User: The target is a phosphohydrolase from Bacillaceae: MSMTKEKALLFASKAHEGQTRKGTGYPYIMHPVAVGHILDESGFPDEVVMAGYLHDTVEDTDVTREDLLSEFSQDVTDQVMANTENKLLSWEERKQHTINFVAEAPLNVRAVIVADKLDNLKALIRDHETFGDEVWAFFKRGKEKQRWYYTSIAMNVFVGLKPDEVPELFHIFKTEVDMFFNNKLSL

The starting design is a 67-residue minibinder: MKKKKSLSSGKILKFLVLVDNFEKEPDKLLKEAGKNGEFDSSEFKKIIKRMGKQFWKKVNELFESKR

A model of the two together, with the target as the first chain:
């Protein structure tokens, strides 16, 4: 039977209990909650919203793929695993893999990636308003690698999609990336 | 249509209120520190840590009221 969004949210909150966001110290759970919320407001199916809540559980906690399968559907588990990086690779290799992958990934998997990066971008914009350019010290690779990664994702999420297939979320993300990193719009 | 929602819908709403409340207080403190011309990141982090412990306590109470 299908899993509920509540179960995924409860599972994620337990998995991330006590974790804090590096730099500011905010409860880490606020990020997965925001990602799931973005997807839910964008009208994606419940299993996509659940994957949003769960997307960092394997990467950042003791949760395993098998733990997810025991609690959730194969579809939810597969979406979480598609968003889990291979930590044996360098930072650049991991991000290049994601950039290439998002161009070929199923729409719902792309949506989770976009929602994740959009929430991270919103946090970065807020932190930049507060700390100015000092925020770039939080990133081992610096501003230009962050610009490269966000811009590349924002370009590749559209690849292979017909215009009427493209979710509004993707346009919102690209606009925010261009405004912050590339100075294309002034509002 | 009067379908009874599961208890989870009420708990999800209360959880999201806890998240929203948490975001508002640290942002207010951070903006006020910026206005005074002095920012003490060590004191800010202490405040966030205390608020985070209270947040997790409230979350645990919300979701563990039933076994």

Where is the site?

Reply: It spans the target's N-terminal stretch, the loop around Y26, the helix carrying M30 and H37, and a helical patch around F131. All structures and outcomes here come from computation, not from experiment. The starting design, our first reference, has no reliably predicted placement, so its contacts are unknown.

User: The first trial is K31Q, in the binder's second helix. Tell me whether it affects how the binder binds the target.

Reply: It doesn't appear to in the predictions. Trading a positive charge for a neutral amide leaves the placement unresolved, and the reference stays.

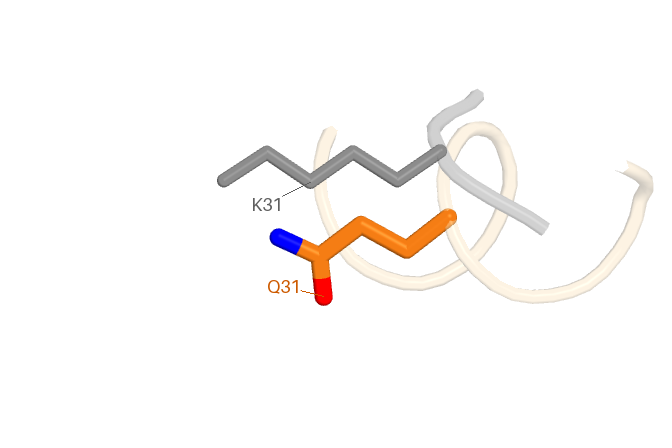
Binder change K31Q, with no target residue near enough to draw; close-ups show old side chains in gray, new ones in orange and target residues in blue. These views use one predicted model apiece and draw its polar contacts as dashes; some don't hold up in repeat predictions, and the text doesn't count them.

User: Do I12K and F22R in the first helix, with F44L in the third, render the binder less effective?

Reply: Yes, it is predicted to be less effective, so they are dropped. There is still no dependable pose to explain why, though two hydrophobic side chains become charged.

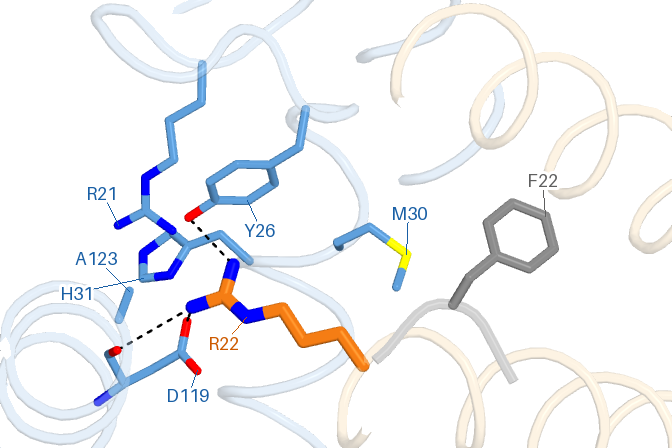
F22R in an overlay, near target Y26, M30 and D119.

User: Is F44Y alone an upgrade over the reference?

Reply: No, it's a predicted sideways move and is not kept. In this model Y44 hydrogen-bonds to target Y26 and rests against target T130 and F131, but with no clear benefit.

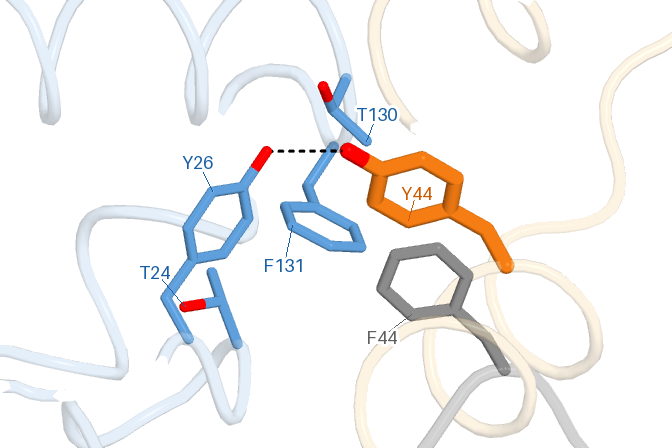
F44Y with target T24, Y26, T130 and F131.

User: Take S6R in the binder's opening loop, with K11L and F22R in the first helix. Is that variant a tighter or a looser binder?

Reply: Looser, by prediction, and again without a trustworthy placement. Both variants containing F22R lose ground, but neither isolates it. The reference is unchanged.

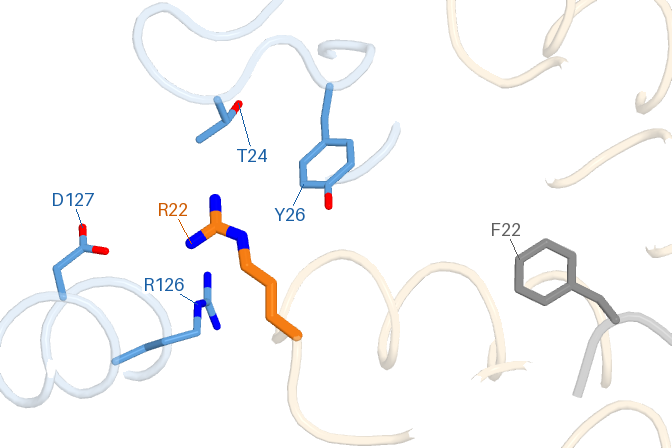
F22R in an overlay, near target T24, Y26, R126 and D127.

User: Statement: E23L, in the first helix, would impair recognition of the target. True?

Reply: Not true; predicted recognition improves greatly. The binder now has a defined pose, with L23 against target Y26 and M30. Those aromatic and thioether side chains probably welcome a leucine, whereas burying a glutamate there would cost it its surrounding water. This becomes the reference.

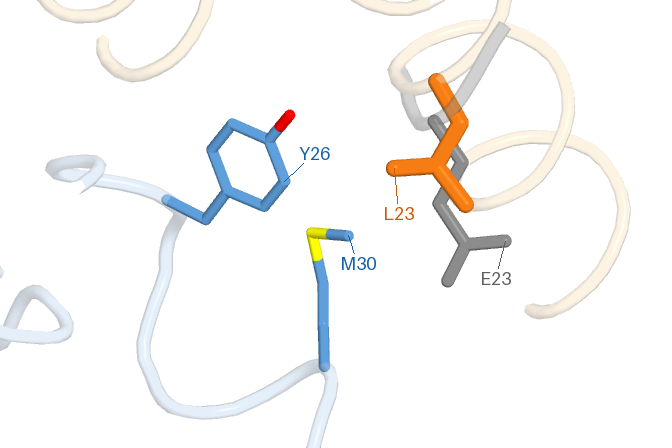
E23L with target Y26 and M30.

User: In that pose, binder F44 only grazes target T24 and Y26. Does F44S compromise recognition?

Reply: Yes, severely in the predictions, and the pose becomes uncertain. Such light contact doesn't explain the loss. The ring may also support the binder's own fold, which a small serine could not. F44 stays.

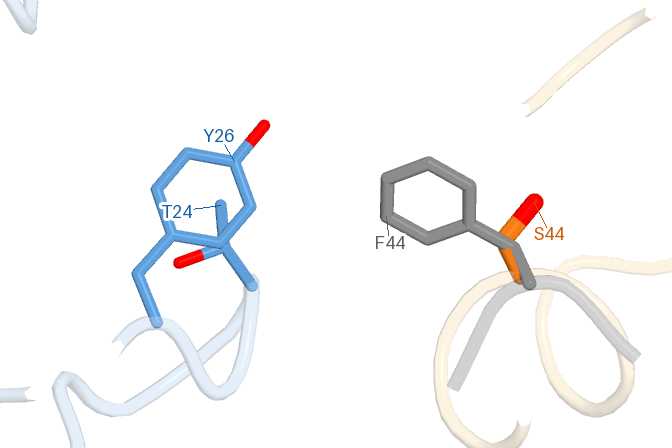
F44S overlaid on the earlier pose, with target T24 and Y26.

User: Next are K4H, S8Y and V19D. In the opening loop, K4 has no lasting contact and S8 touches target E6; in the first helix, V19 lies on target M30. Tell me whether they affect binding.

Reply: They seem to: predicted binding weakens greatly and no clear pose remains, so they are discarded. A charged aspartate facing target M30 is a plausible cause, but the other changes may contribute.

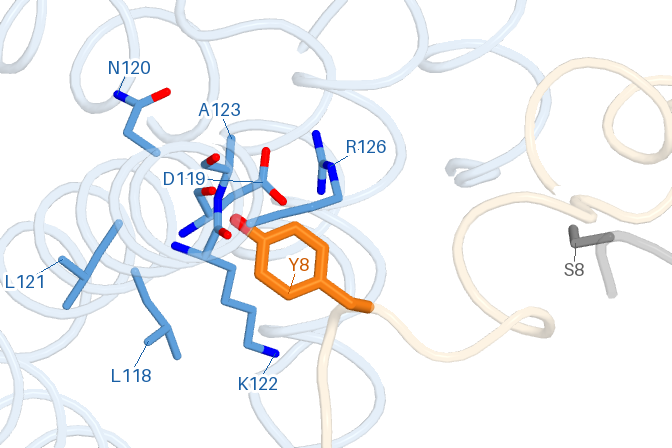
S8Y overlaid on the earlier pose, near target D119, K122 and R126.

User: Now L16V, F44Y and G52N. L16, in the first helix, contacts target H37. In the third helix, F44 skims target T24 and Y26, and G52 skims target P27. Do these render the binder less effective?

Reply: No, it is predicted to be more effective, and this is the new reference. V16 still meets target H37. Y44 and N52 hydrogen-bond to the backbone of target T24 and G25, while resting on T24 and P27, respectively. Binder K3, K4 and K5 also engage target P45, D46 and G43, though binder K11 loses a backbone hydrogen bond with target E6. Polar groups that satisfy an exposed loop backbone plausibly help, but no single change can take the credit.

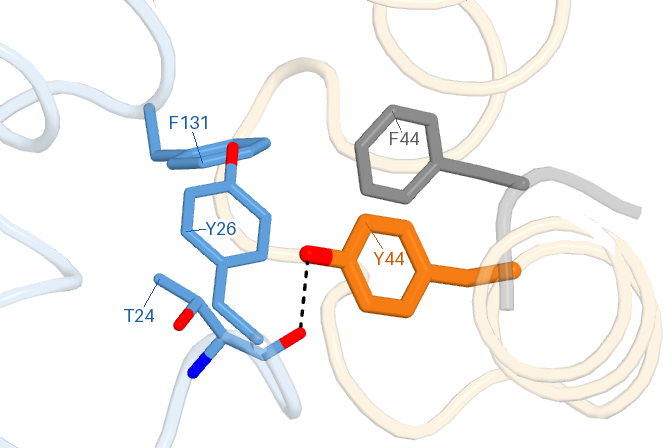
F44Y with target T24, Y26 and F131.

User: Consider F15M, K31Q and D40T. F15, in the first helix, sits on target L9, I29 and V33. Binder K31 and the loop residue D40 make no consistent contact. Is the set an upgrade?

Reply: Yes, it's a predicted upgrade and becomes the reference. M15 keeps the same partners, Q31 reaches target T130, and T40 stays off the interface. Binder S6 and L7 gain hydrogen bonds with target S2, while binder K11 loses its salt bridge to target E6. Flexible methionine may fit that hydrophobic patch better, although the changes can't be separated. K31Q alone made no evident difference in the starting design.

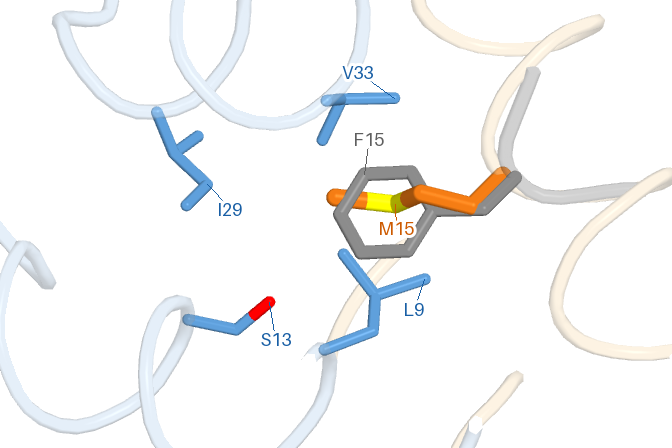
F15M with target L9, S13, I29 and V33.

User: What about S9E, I48V and N60K? Binder S9, in the opening loop, touches target M1 and hydrogen-bonds to target E6. In the third helix, I48 lies on target G25 and Y26, and N60 brushes target E17. Tighter or looser?

Reply: Looser, as modelled, so the reference stands. K60 forms a salt bridge with target E17 and V48 keeps its partners, but E9 merely grazes target S2, and binder K5 and S6 lose their hold on target G43 and S2. Repulsion between the new glutamate and target E6 may unsettle the loop.

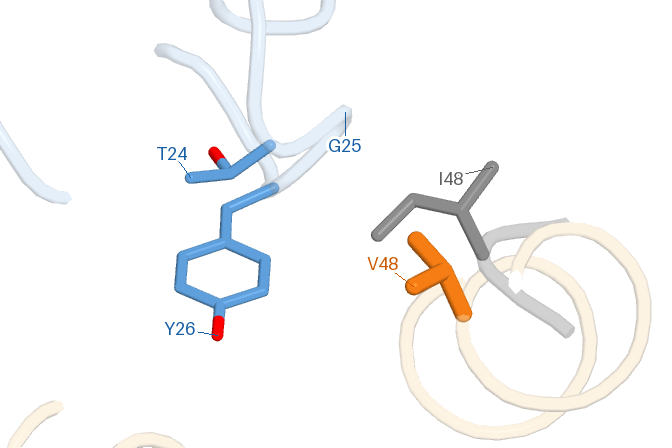
I48V with target T24, G25 and Y26.

User: Binder K4 pairs its backbone with that of target D46, Y44 hydrogen-bonds to the backbone of target T24, and F55, in the third helix, covers target P27, I29 and M30. Statement: K4S, Y44R and F55L together would impair recognition. True?

Reply: True, predicted recognition is badly impaired, and the placement is no longer reliable. Serine could keep a backbone bond, so the loss of the aromatic rings is the likelier cause. None is kept.

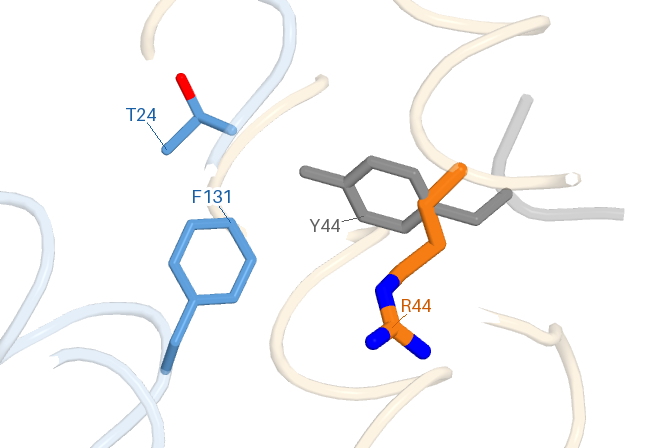
Y44R overlaid on the earlier pose, with target T24 and F131.

User: Then K11R, F39M and F55Y. Binder K11 touches target E6, the loop residue F39 rests on target F131, E134 and F138, and F55 covers the patch just described. Is recognition compromised?

Reply: Yes, heavily in the predictions, with no dependable pose, so the reference holds. The changes look conservative, but F39M removes a ring from aromatic neighbours and F55Y puts a hydroxyl into a nonpolar patch. Either could be costly.

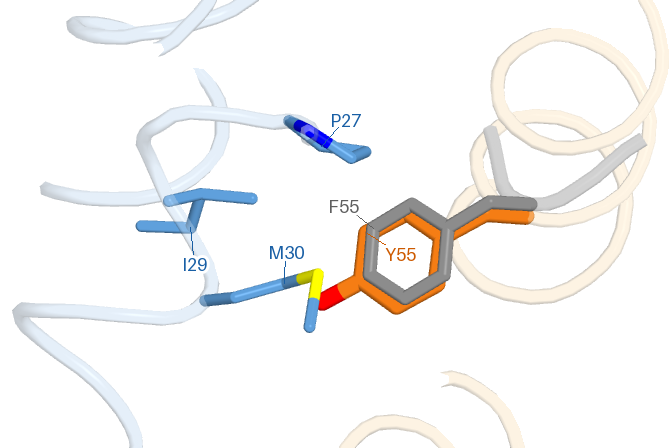
F55Y with target P27, I29 and M30.

User: Binder S8 hydrogen-bonds to target K5 and D40. N36, in the second helix, brushes target E134, and W56, in the third, lies across target S13, H16, E17 and I29. Tell me whether S8R, N36T and W56Y affect binding.

Reply: They seem to: predicted binding weakens, and they are dropped. R8 forms salt bridges with target D40 and E41, but binder K5 and S6 let go of target G43 and S2, and T36 has no stable contact. Y56 shifts onto target E17 and P27, hydrogen-bonding to the backbone of G18 and Q19. The new polar bonds may not repay the lost tryptophan packing and loop contacts.

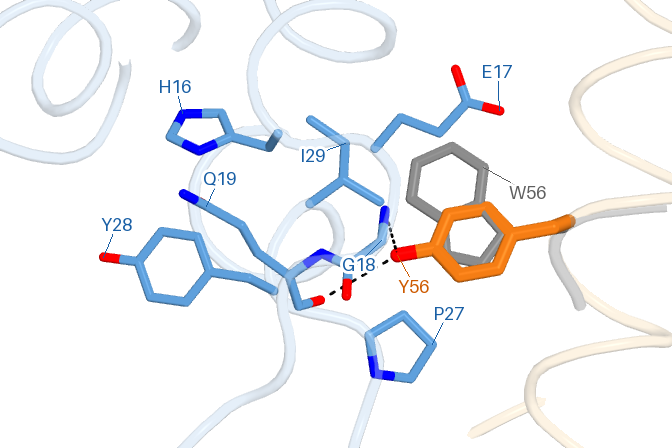
W56Y with target H16, E17, G18, Q19, P27 and I29.

User: G34, in the second helix, lightly touches target F131 and E134. Does G34L render the binder less effective?

Reply: Yes, it is predicted to be less effective, so glycine stays. L34 finds no lasting partner, binder P26 and K35 come away from target T130, and binder S9 leaves target M1. The added bulk probably keeps this helix from sitting close.

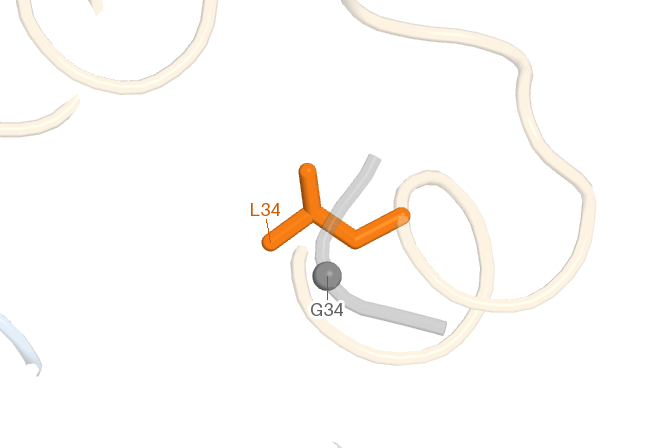
G34L in an overlay, with no target residue near enough to draw.

User: Binder M15 contacts target L9, I29 and V33. Is M15I an upgrade?

Reply: No, it's a predicted downgrade and is not kept. I15 retains target L9 and V33 but misses I29. Binder K11 regains its salt bridge and P26 meets target Y26, while binder S6 and S9 lose target S2 and M1. Both phenylalanine and methionine reach I29, so the shorter, branched isoleucine probably lacks the length.

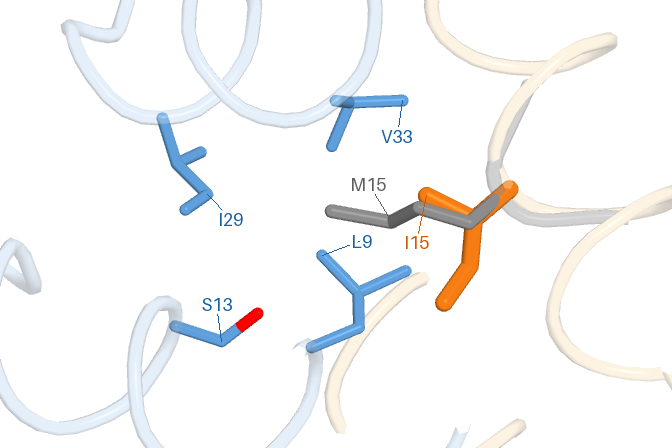
M15I with target L9, S13, I29 and V33.

User: Take S8D, L30F and Y44T. Binder S8 hydrogen-bonds to target K5 and D40, L30 in the second helix grazes target Y26 and F131, and Y44 holds target T24. Tighter or looser?

Reply: Much looser, by prediction, leaving the reference in place. F30 lies against target Y26, T130 and F131, but T44 has no steady partner. D8 loses the serine's hydrogen bonds and sits by target S2 and E6, while binder K5 and S6 lose contacts. Charge repulsion from target E6 may contribute, and the result echoes F44S, which also removed the ring at binder position 44.

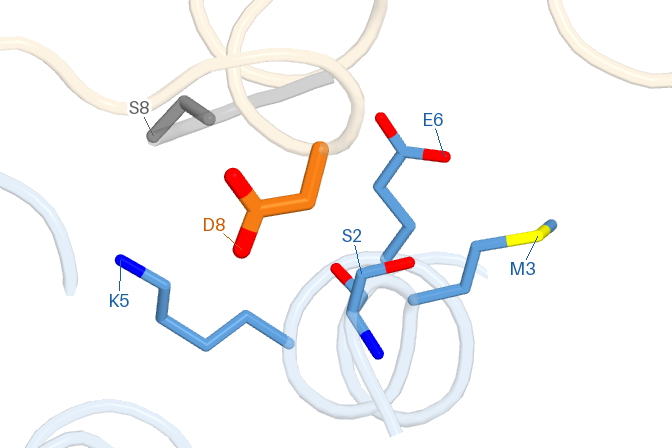
S8D in an overlay, with target S2, M3, K5 and E6.

User: Binder V19 touches target M30 and V33, F39 rests on target F131, E134 and F138, and the terminal R67 has no regular partner. Statement: V19S, F39I and R67N would impair recognition. True?

Reply: True, recognition is predicted to suffer, so they are dropped. S19 keeps only target M30, neither I39 nor N67 engages the target, and binder S6 and L7 lose target S2. Reduced hydrophobic contact at positions 19 and 39 is the likely reason.

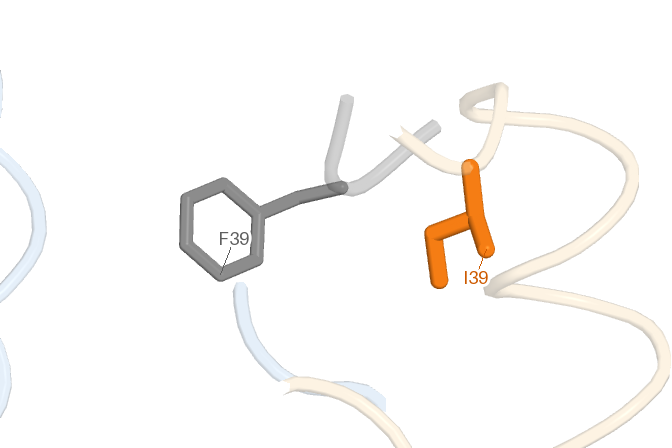
F39I in an overlay, with no target residue near enough to draw.

User: Binder F22 lies on target Y26, P27 and M30, F39 sits by target F131, and N60 brushes target E17. Do F22A, F39I and N60K compromise recognition?

Reply: Yes, predicted recognition is compromised, and the reference stays. A22 reaches only target M30, I39 again makes no steady contact, and binder S6 and L7 lose target S2. Binder M51 moves onto target Y26 and P27, and K60 forms its salt bridge with target E17, but these apparently can't replace the phenylalanines.

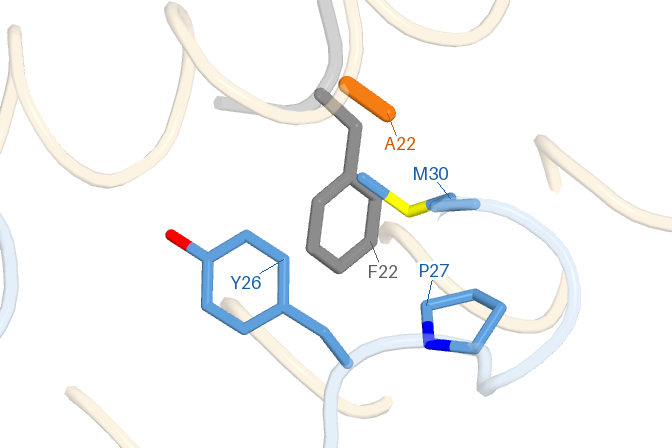
F22A with target Y26, P27 and M30.

User: Which design is best overall?

Reply: The one carrying F15M, L16V, E23L, K31Q, D40T, F44Y and G52N: MKKKKSLSSGKILKMVVLVDNFLKEPDKLLQEAGKNGEFTSSEYKKIIKRMNKQFWKKVNELFESKR

It has a confidently modelled interface and is predicted to bind far better than the start.

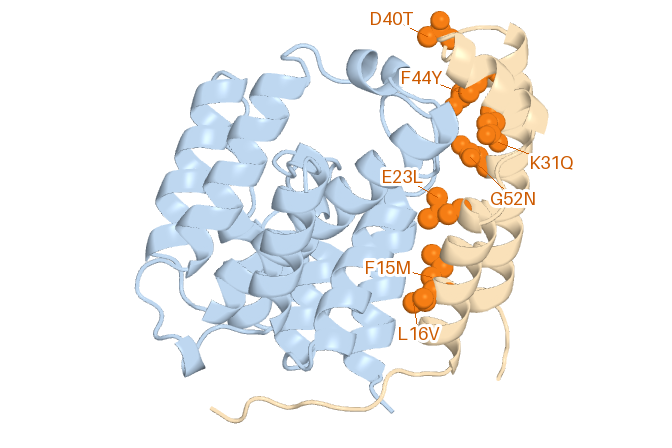
The final complex, target pale blue and binder pale orange, with side chains that differ from the start as orange spheres.

User: What does this target want from a binder?

Reply: The predictions favor a hydrophobic face over target Y26, P27, I29, M30 and V33. On the binder, that means leucine at 23, the best-supported gain, and a long nonpolar side chain such as methionine at 15. V19, F22, I48 and F55 complete that face, with W56 by target H16 and F39 by target F131 and F138, though these were only changed in groups.

At the edges, they favor an aromatic ring at binder position 44, with Y44 and N52 hydrogen-bonding to the backbone of target T24 and G25. The opening loop's serines at 6, 8 and 9 provide small hydrogen-bonding groups, and glycine suits position 34.

They argue against charged or polar groups on the hydrophobic face, acidic side chains near target E6, bulk at position 34, and giving up aromatic packing. New salt bridges at the rim do not rescue the variants that gain them.